The target is an unannotated protein from an Actinomycetes bacterium, or possibly one domain of it.

Target sequence: MNFWYAGCAPCRVEMPELVELQDLFLPEGVQFIGVNVRDTAETSLAFARKIGMNFPSVMDAKTGSVVLGFTGVVTPQAVPTTLVIDSEGNVSARVLGRIDKGILKALIETAIKEKP

Starting minibinder sequence: DVEFEFVFGDMSEETALRALFALARVMYKRGEKKGDSYLMRIAEDFLKSFLEALGESPETYEEELEELRRQ

Here is the predicted structure of the unmutated complex.
Amino acid sequence: MNFWYAGCAPCRVEMPELVELQDLFLPEGVQFIGVNVRDTAETSLAFARKIGMNFPSVMDAKTGSVVLGFTGVVTPQAVPTTLVIDSEGNVSARVLGRIDKGILKALIETAIKEKP
Amino acid sequence: DVEFEFVFGDMSEETALRALFALARVMYKRGEKKGDSYLMRIAEDFLKSFLEALGESPETYEEELEELRRQ
Repeated sequence: MNFWYAGCAPCRVEMPELVELQDLFLPEGVQFIGVNVRDTAETSLAFARKIGMNFPSVMDAKTGSVVLGFTGVVTPQAVPTTLVIDSEGNVSARVLGRIDKGILKALIETAIKEKP
Repeated sequence: DVEFEFVFGDMSEETALRALFALARVMYKRGEKKGDSYLMRIAEDFLKSFLEALGESPETYEEELEELRRQ
């Protein structure tokens, strides 16, 4: 899960690498999901098309329901935040700030290996 | 009921549906594990919202809700 918004400079820098990682891990059953914490659907769609995002986003700016559901793990001010979540609903890793592609790749690989 | 809004970009609906169902399932399982009825309800409302956006019937909702709850 990646918490983001279009005006976030670190989010914009990391998004192409997230697109690459989604393509890499899709055959292994890994699905990336965006949570847009500040934008309208129109703004988010425009950004998604410009970057070529290959995973869907939920719009959370109006309700904050997804952020609230992860209270204690994420805050709306800690953007970008990336969560690696296993099939049991455990948060296997939390990356605060801009991702490192190699580190995130390794965290995802570890979560896949520990899946019982 | 919480209503959700989604952005798919240029993805197919089938690919987006799989991704959104995976999120709903993860939220539901996390809520069940933590005893967090709010997160479990959010997961169910999330599922209902995207099925409704795709024009699915109430019968499909019940089937998909049972699948969401299955381990």

All structures and effects on binding described here are computed, and none has been measured.

## Candidate 1: Met11Gln+Ala16Val

Binder loop residue Met11 lies against target Asn54, Phe55 and Pro56, while Ala16 in the binder's first helix grazes Pro56. The pair is predicted to be neutral, so the starting design remains the reference, the best design so far and the basis for the next candidate. Gln11 trades the Pro56 contact for a hydrogen bond to the backbone of target Met53, perhaps an even exchange. Val16 makes no lasting contact.

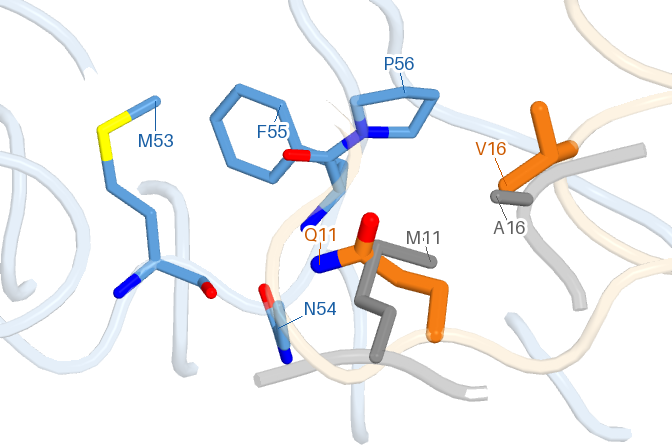
Met11Gln+Ala16Val beside target Met53 to Pro56, with old side chains gray, new ones orange and target residues blue. Each close-up shows one of several predicted models, with close polar atoms joined by dashes; the description keeps to bonds found in a majority of the models.

## Candidate 2: Phe46Val

Phe46, in the binder's second helix, rests on target Val58. Predicted binding is stronger with valine, and this design becomes the reference. Val46 has no steady target contact, but binder Phe4 now reaches target Val66. Removing the bulky ring may let neighboring side chains settle more closely.

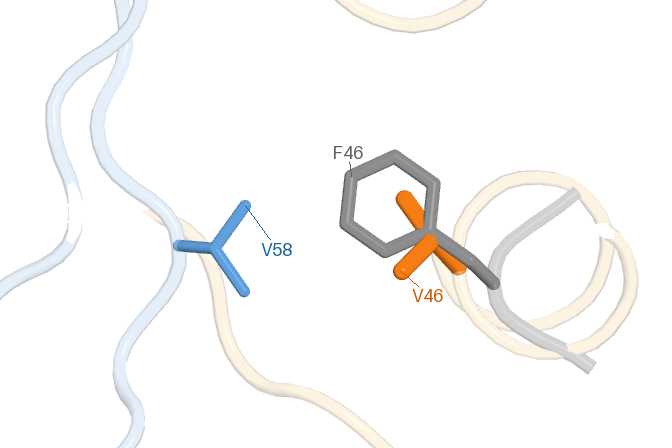
Phe46Val near target Val58.

## Candidate 3: Met11Asn

Binder Met11 covers target Asn54, Phe55 and Pro56. Predicted affinity falls, and methionine stays. Asn11 hydrogen-bonds to the Phe55 backbone, but both it and binder Leu20 lose Pro56. Glutamine also lost Pro56, so asparagine's shorter reach may be what matters.

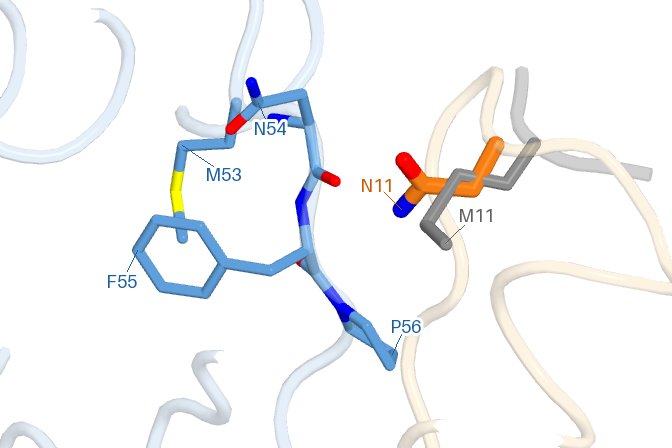
Met11Asn beside target Met53 to Pro56.

## Candidate 4: Val2Ile+Lys33Arg

Val2, near the binder's N-terminus, brushes target Thr63 and Ser65; Lys33, in its first helix, hydrogen-bonds to target Asn90 and the Glu88 backbone. The pair is predicted to be beneficial and is carried forward. Ile2 sits against Ser65, and binder Ala22 gains target Gln31. Arg33 keeps the Asn90 bond and touches Glu88 without the backbone bond. Isoleucine's extra carbon may improve the fit, though neither change is tested alone.

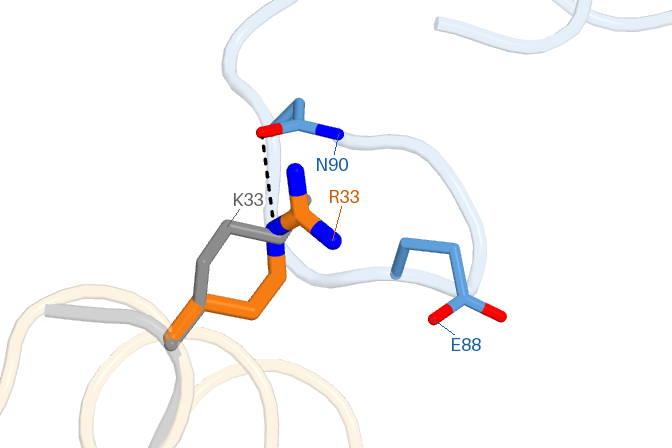
Lys33Arg with target Glu88 and Asn90.

## Candidate 5: Met27Leu+Ser37Lys

Met27, in the binder's first helix, leans on target Phe70, while Ser37 in the second has no steady target contact. Predicted binding is weaker, so the reference stands. Leu27 still meets Phe70, and Lys37 finds no partner. The contacts do not explain the decline.

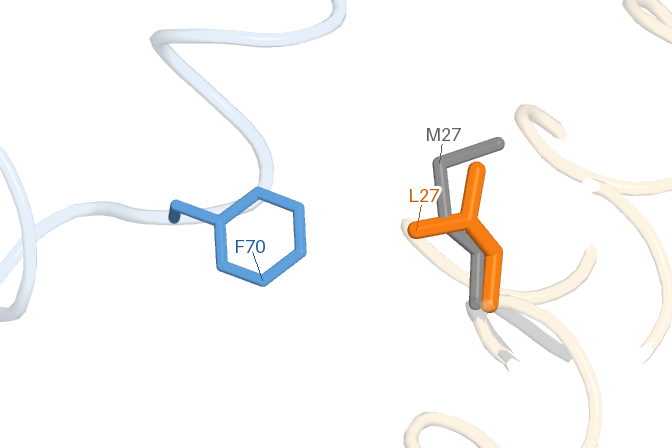
Met27Leu next to target Phe70.

## Candidate 6: Asp10Asn+Met27Leu

Binder loop residue Asp10 forms a salt bridge with target Arg49, and binder Met27 contacts target Phe70. Predicted affinity falls sharply, and neither change is kept. Asn10 gives up the bridge and forms a backbone hydrogen bond with target Met53, while Leu27 retains Phe70. The lost charge pairing is a likely cause, but leucine may contribute.

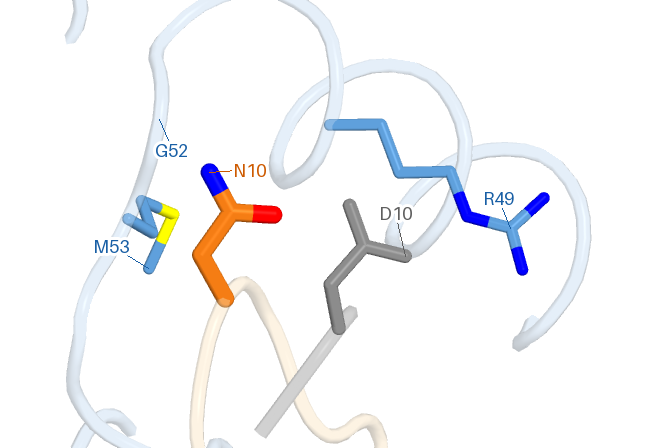
Asp10Asn with target Arg49, Gly52 and Met53.

## Candidate 7: Lys29Arg+Ile42Val

Lys29, in the binder's first helix, lies along target Glu88; Ile42, in the second, only skims target Ser65 and Val66. Predicted affinity rises, making this the new reference. Arg29 keeps Glu88, Val42 settles onto both Ser65 and Val66, and binder Tyr38 adds contact with Ser65. The smaller valine may let the helix seat better, although its effect cannot be separated from arginine's.

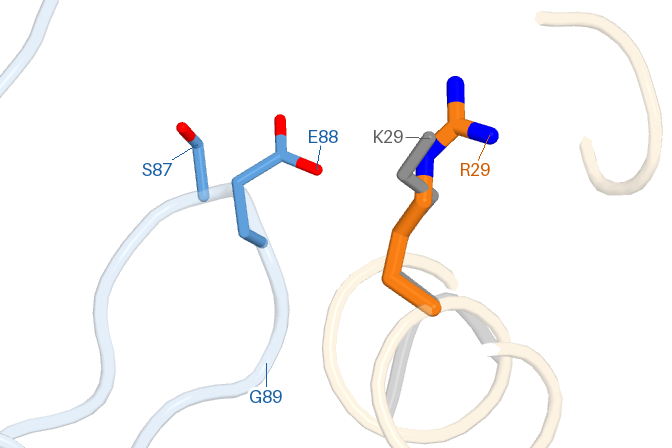
Lys29Arg beside target Ser87, Glu88 and Gly89.

## Candidate 8: Ile2Val+Phe8His

Binder loop residues Ile2 and Phe8 touch target Ser65 and Pro56, respectively. The combination is predicted to be strongly deleterious and is dropped. Val2 shifts to target Thr63, His8 hardly reaches Pro56, and binder Tyr38 loses its hold on Ser65, including a hydrogen bond to the backbone. Loosening at either site could be responsible.

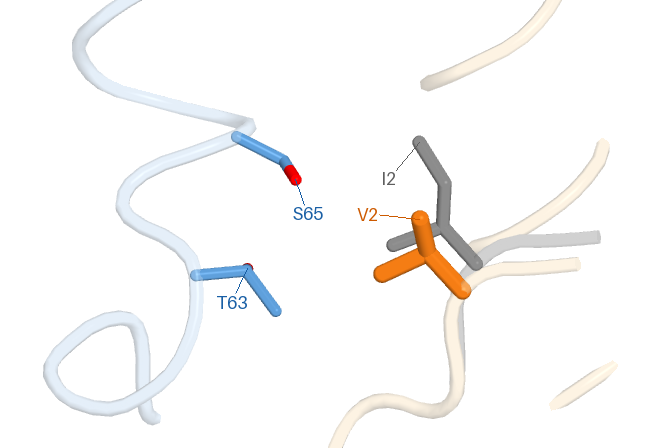
Ile2Val near target Thr63 and Ser65.

## Candidate 9: Met27Leu+Lys34Arg

In the binder's first helix, Met27 meets target Phe70 and Lys34 has no regular target partner. Predicted binding is much weaker, leaving the reference in place. Leu27 keeps Phe70 and Arg34 gains nothing, but binder Val42 loses target Ser65 and Val66. Branched leucine may disturb nearby packing that flexible methionine allows.

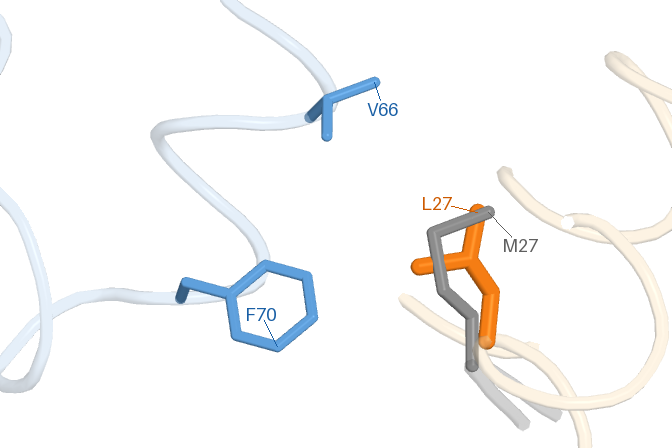
Met27Leu with target Val66 and Phe70.

## Candidate 10: Phe6Trp+Leu23Met

Phe6, on the binder's strand, touches target Val58, and Leu23, in its first helix, touches target Met1 and Ile33. These changes are predicted to be highly damaging and are not retained. Trp6 adds target Ser57, Met23 exchanges Met1 for target Val66, and binder Tyr38 loses its hydrogen bond to target Ser65. Larger or longer side chains may crowd this hydrophobic patch.

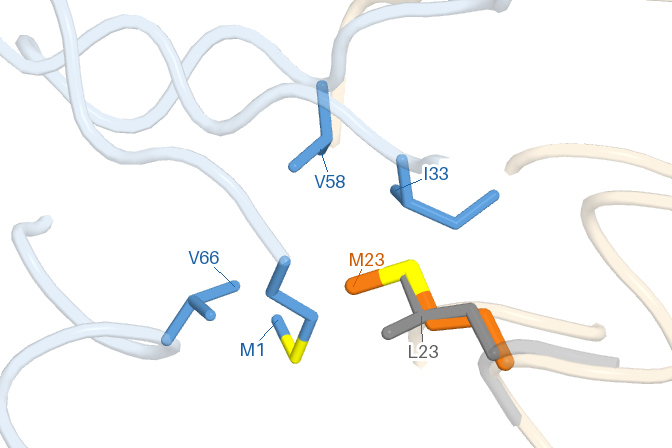
Leu23Met among target Met1, Ile33, Val58 and Val66.

## Candidate 11: Asp10Asn

Binder Asp10 pairs with target Arg49. With this change alone, predicted affinity falls steeply, so aspartate stays. Asn10 bonds backbone to backbone with target Met53, but the salt bridge disappears, and binder Phe8 and Leu20 lose target Pro56. Since the two side chains are similar in size, the negative charge probably anchors this loop.

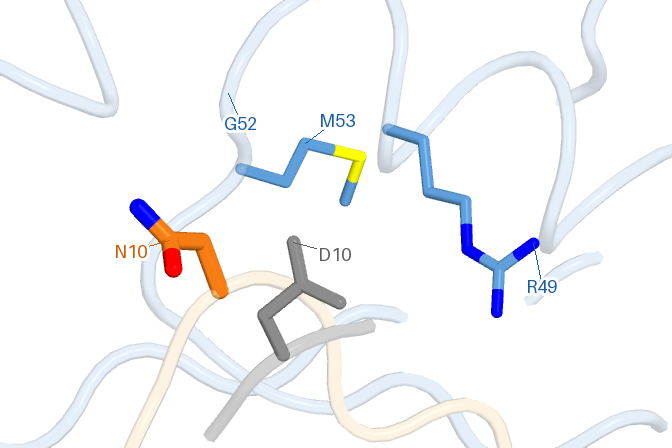
Asp10Asn near target Arg49, Gly52 and Met53.

## Candidate 12: Asp10Asn+Met27Leu

This pair, now made on the updated reference, replaces the binder's partners for target Arg49 and Phe70. Predicted binding is again far weaker, and the reference holds. Asn10 contacts target Gly52 and Met53, and Leu27 stays on Phe70. The new loop contacts apparently cannot make up for the salt bridge.

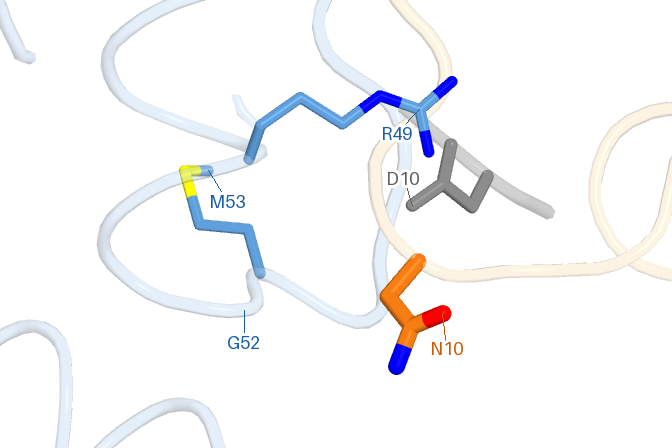
Asp10Asn alongside target Arg49, Gly52 and Met53.

## Candidate 13: Phe8Tyr

The ring of binder Phe8 rests against target Pro56. Adding a hydroxyl is predicted to be deleterious, and phenylalanine is kept. Tyr8 still meets Pro56, while binder Tyr38 loses some contact with target Ser65. The contacts offer no clear explanation.

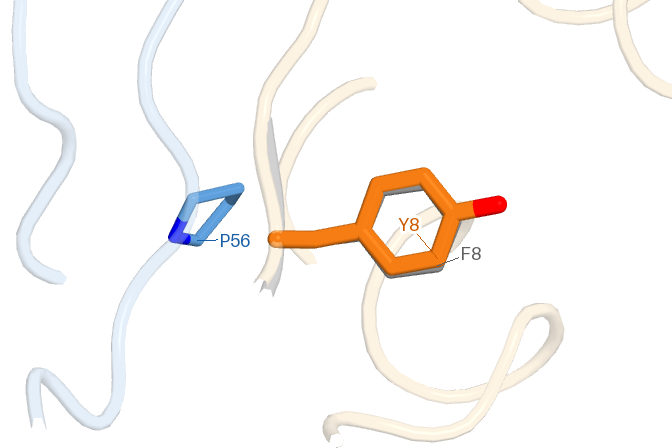
Phe8Tyr beside target Pro56.

## Candidate 14: Asp10Asn+Tyr38Glu

Binder Asp10 bridges to target Arg49. Tyr38, in the binder's second helix, covers target Ser65, Leu68 and Gly69 and hydrogen-bonds to the Ser65 backbone. Predicted affinity falls a long way, and both changes are discarded. Asn10 again swaps Arg49 for the target Met53 backbone, and Glu38 holds no steady contact. Losing the ring plausibly hurts, but Asp10Asn alone already carries a large predicted penalty.

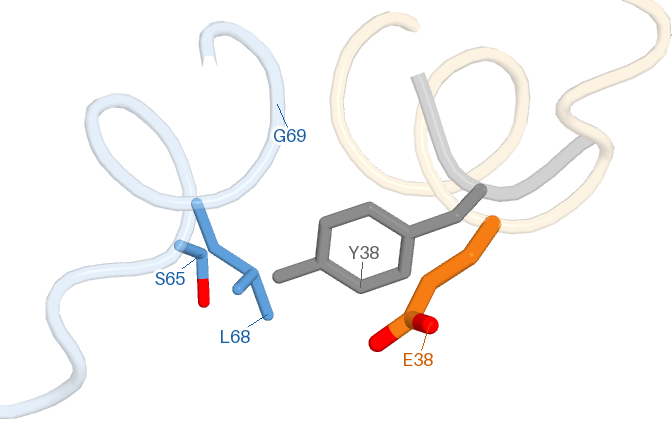
Tyr38Glu with target Ser65, Leu68 and Gly69.

## Candidate 15: Phe8Thr+Leu20Met

Phe8 in the binder's loop and Leu20 in its first helix both touch target Pro56. The pair is predicted to be tolerated, with no gain to displace the reference. Thr8 only grazes Pro56, whereas Met20 keeps it and extends to target Ile33. Methionine's reach may offset the missing ring.

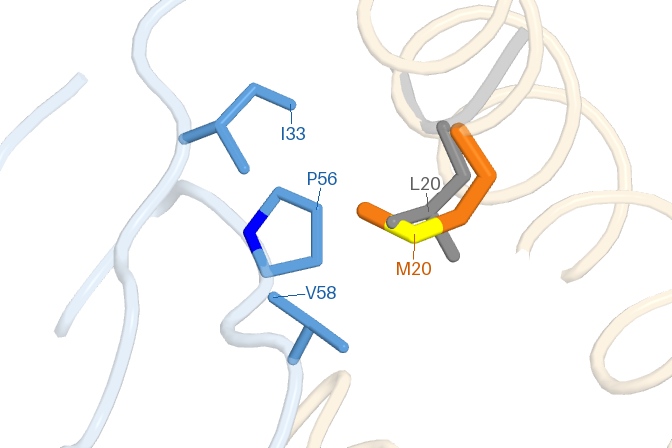
Leu20Met among target Ile33, Pro56 and Val58.

## Candidate 16: Glu5Gln

Glu5, on the binder's strand, contacts target Met59, shares a backbone hydrogen bond with it and forms a salt bridge with target Lys62. Predicted binding is weaker with glutamine, so glutamate remains. Gln5 preserves both Met59 interactions and loses only the bridge, suggesting that the charge itself helps.

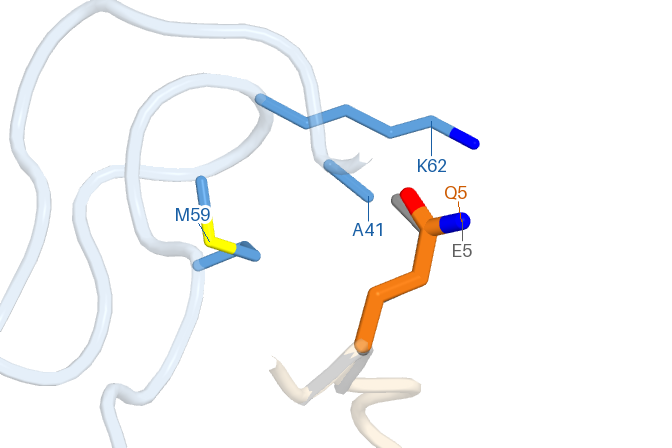
Glu5Gln with target Ala41, Met59 and Lys62.

## Candidate 17: Met27Leu

Binder Met27 lies against target Phe70. On its own, the change is predicted to be severely damaging, and it is not adopted. Leu27 still touches Phe70, and binder Tyr38 gains a hydrogen bond to target Ser65. However, binder Phe4, Tyr38 and Val42 lose target Val66, Gly69 and Ser65, respectively. Leucine's branching may shift how the binder sits on this target helix.

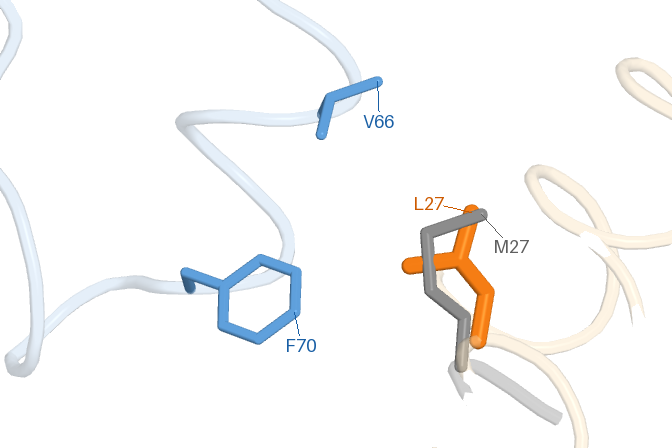
Met27Leu near target Val66 and Phe70.

## Candidate 18: Val42Ile+Leu47Ala

In the binder's second helix, Val42 contacts target Ser65 and Val66, while Leu47 has no steady target contact. Predicted affinity falls markedly, and the reference is unchanged. Ile42 merely brushes Ser65, and binder Ile2 and Phe4 lose Ser65 and Val66, respectively. Isoleucine may fit less well, or alanine may remove support within the binder's fold.

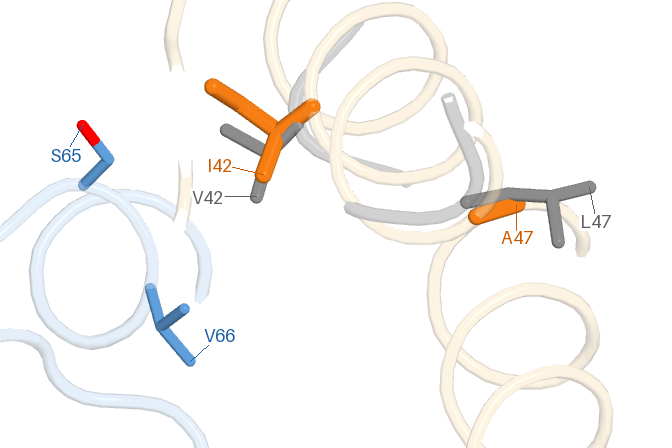
Val42Ile+Leu47Ala with target Ser65 and Val66.

## Candidate 19: Asp10Glu+Val26Thr

Binder Asp10 pairs with target Arg49, and Val26, in the binder's first helix, touches target Ile85. Predicted binding is weaker, and neither change is kept. Glu10 and Thr26 retain those partners, so the contacts leave the cause open. The longer acid may strain the bridge, or threonine's hydroxyl may be ill suited to nonpolar Ile85.

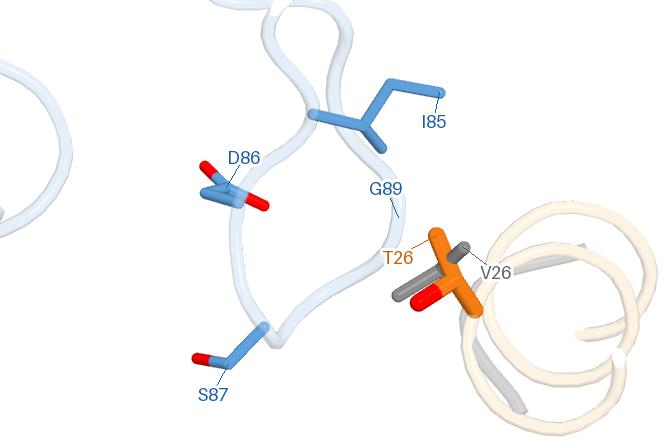
Val26Thr beside target Ile85, Asp86, Ser87 and Gly89.

## Final design and what the predictions favor

The best design is candidate 7, which carries Val2Ile+Lys29Arg+Lys33Arg+Ile42Val+Phe46Val. Its predicted binding is far stronger than the starting design's, and its interface is modelled with confidence.

Final sequence: DIEFEFVFGDMSEETALRALFALARVMYRRGERKGDSYLMRVAEDVLKSFLEALGESPETYEEELEELRRQ

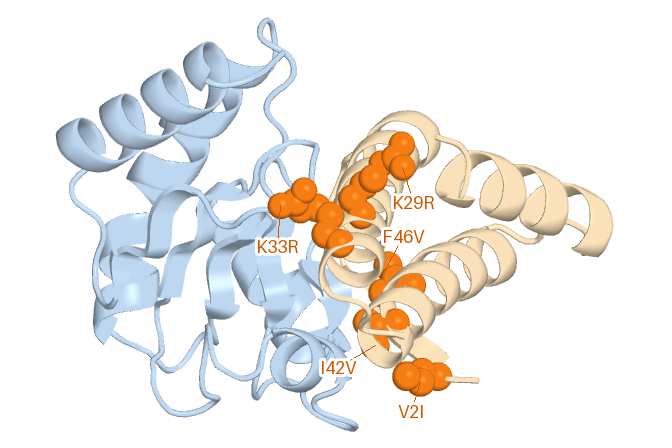
The final complex, with the target pale blue, the binder pale orange and side chains that differ from the start as orange spheres.

The predictions favor a binder strand whose backbone pairs with target Ser57 and Met59, with nonpolar binder Phe4, Phe6 and Val7 covering the adjacent surface. They favor acids at binder positions 10 and 5, facing target Arg49 and Lys62. On the binder's helices, they prefer flexible Met27 against target Phe70 and small valine at position 46, in a design that also keeps hydrophobic Leu23 and Val26 and aromatic Tyr38. Binder Ile2 and Val42 near target Ser65, and Arg29 and Arg33 near target Glu88, are supported only as parts of paired changes.

The binder changes most clearly disfavored are Asp10Asn and Met27Leu, followed by Glu5Gln, Met11Asn and Phe8Tyr. Phe6Trp+Leu23Met is also strongly disfavored as a pair. Keeping a local contact is no guarantee of predicted affinity, since several unfavorable changes keep theirs while loosening the fit around target Ser65 and Val66.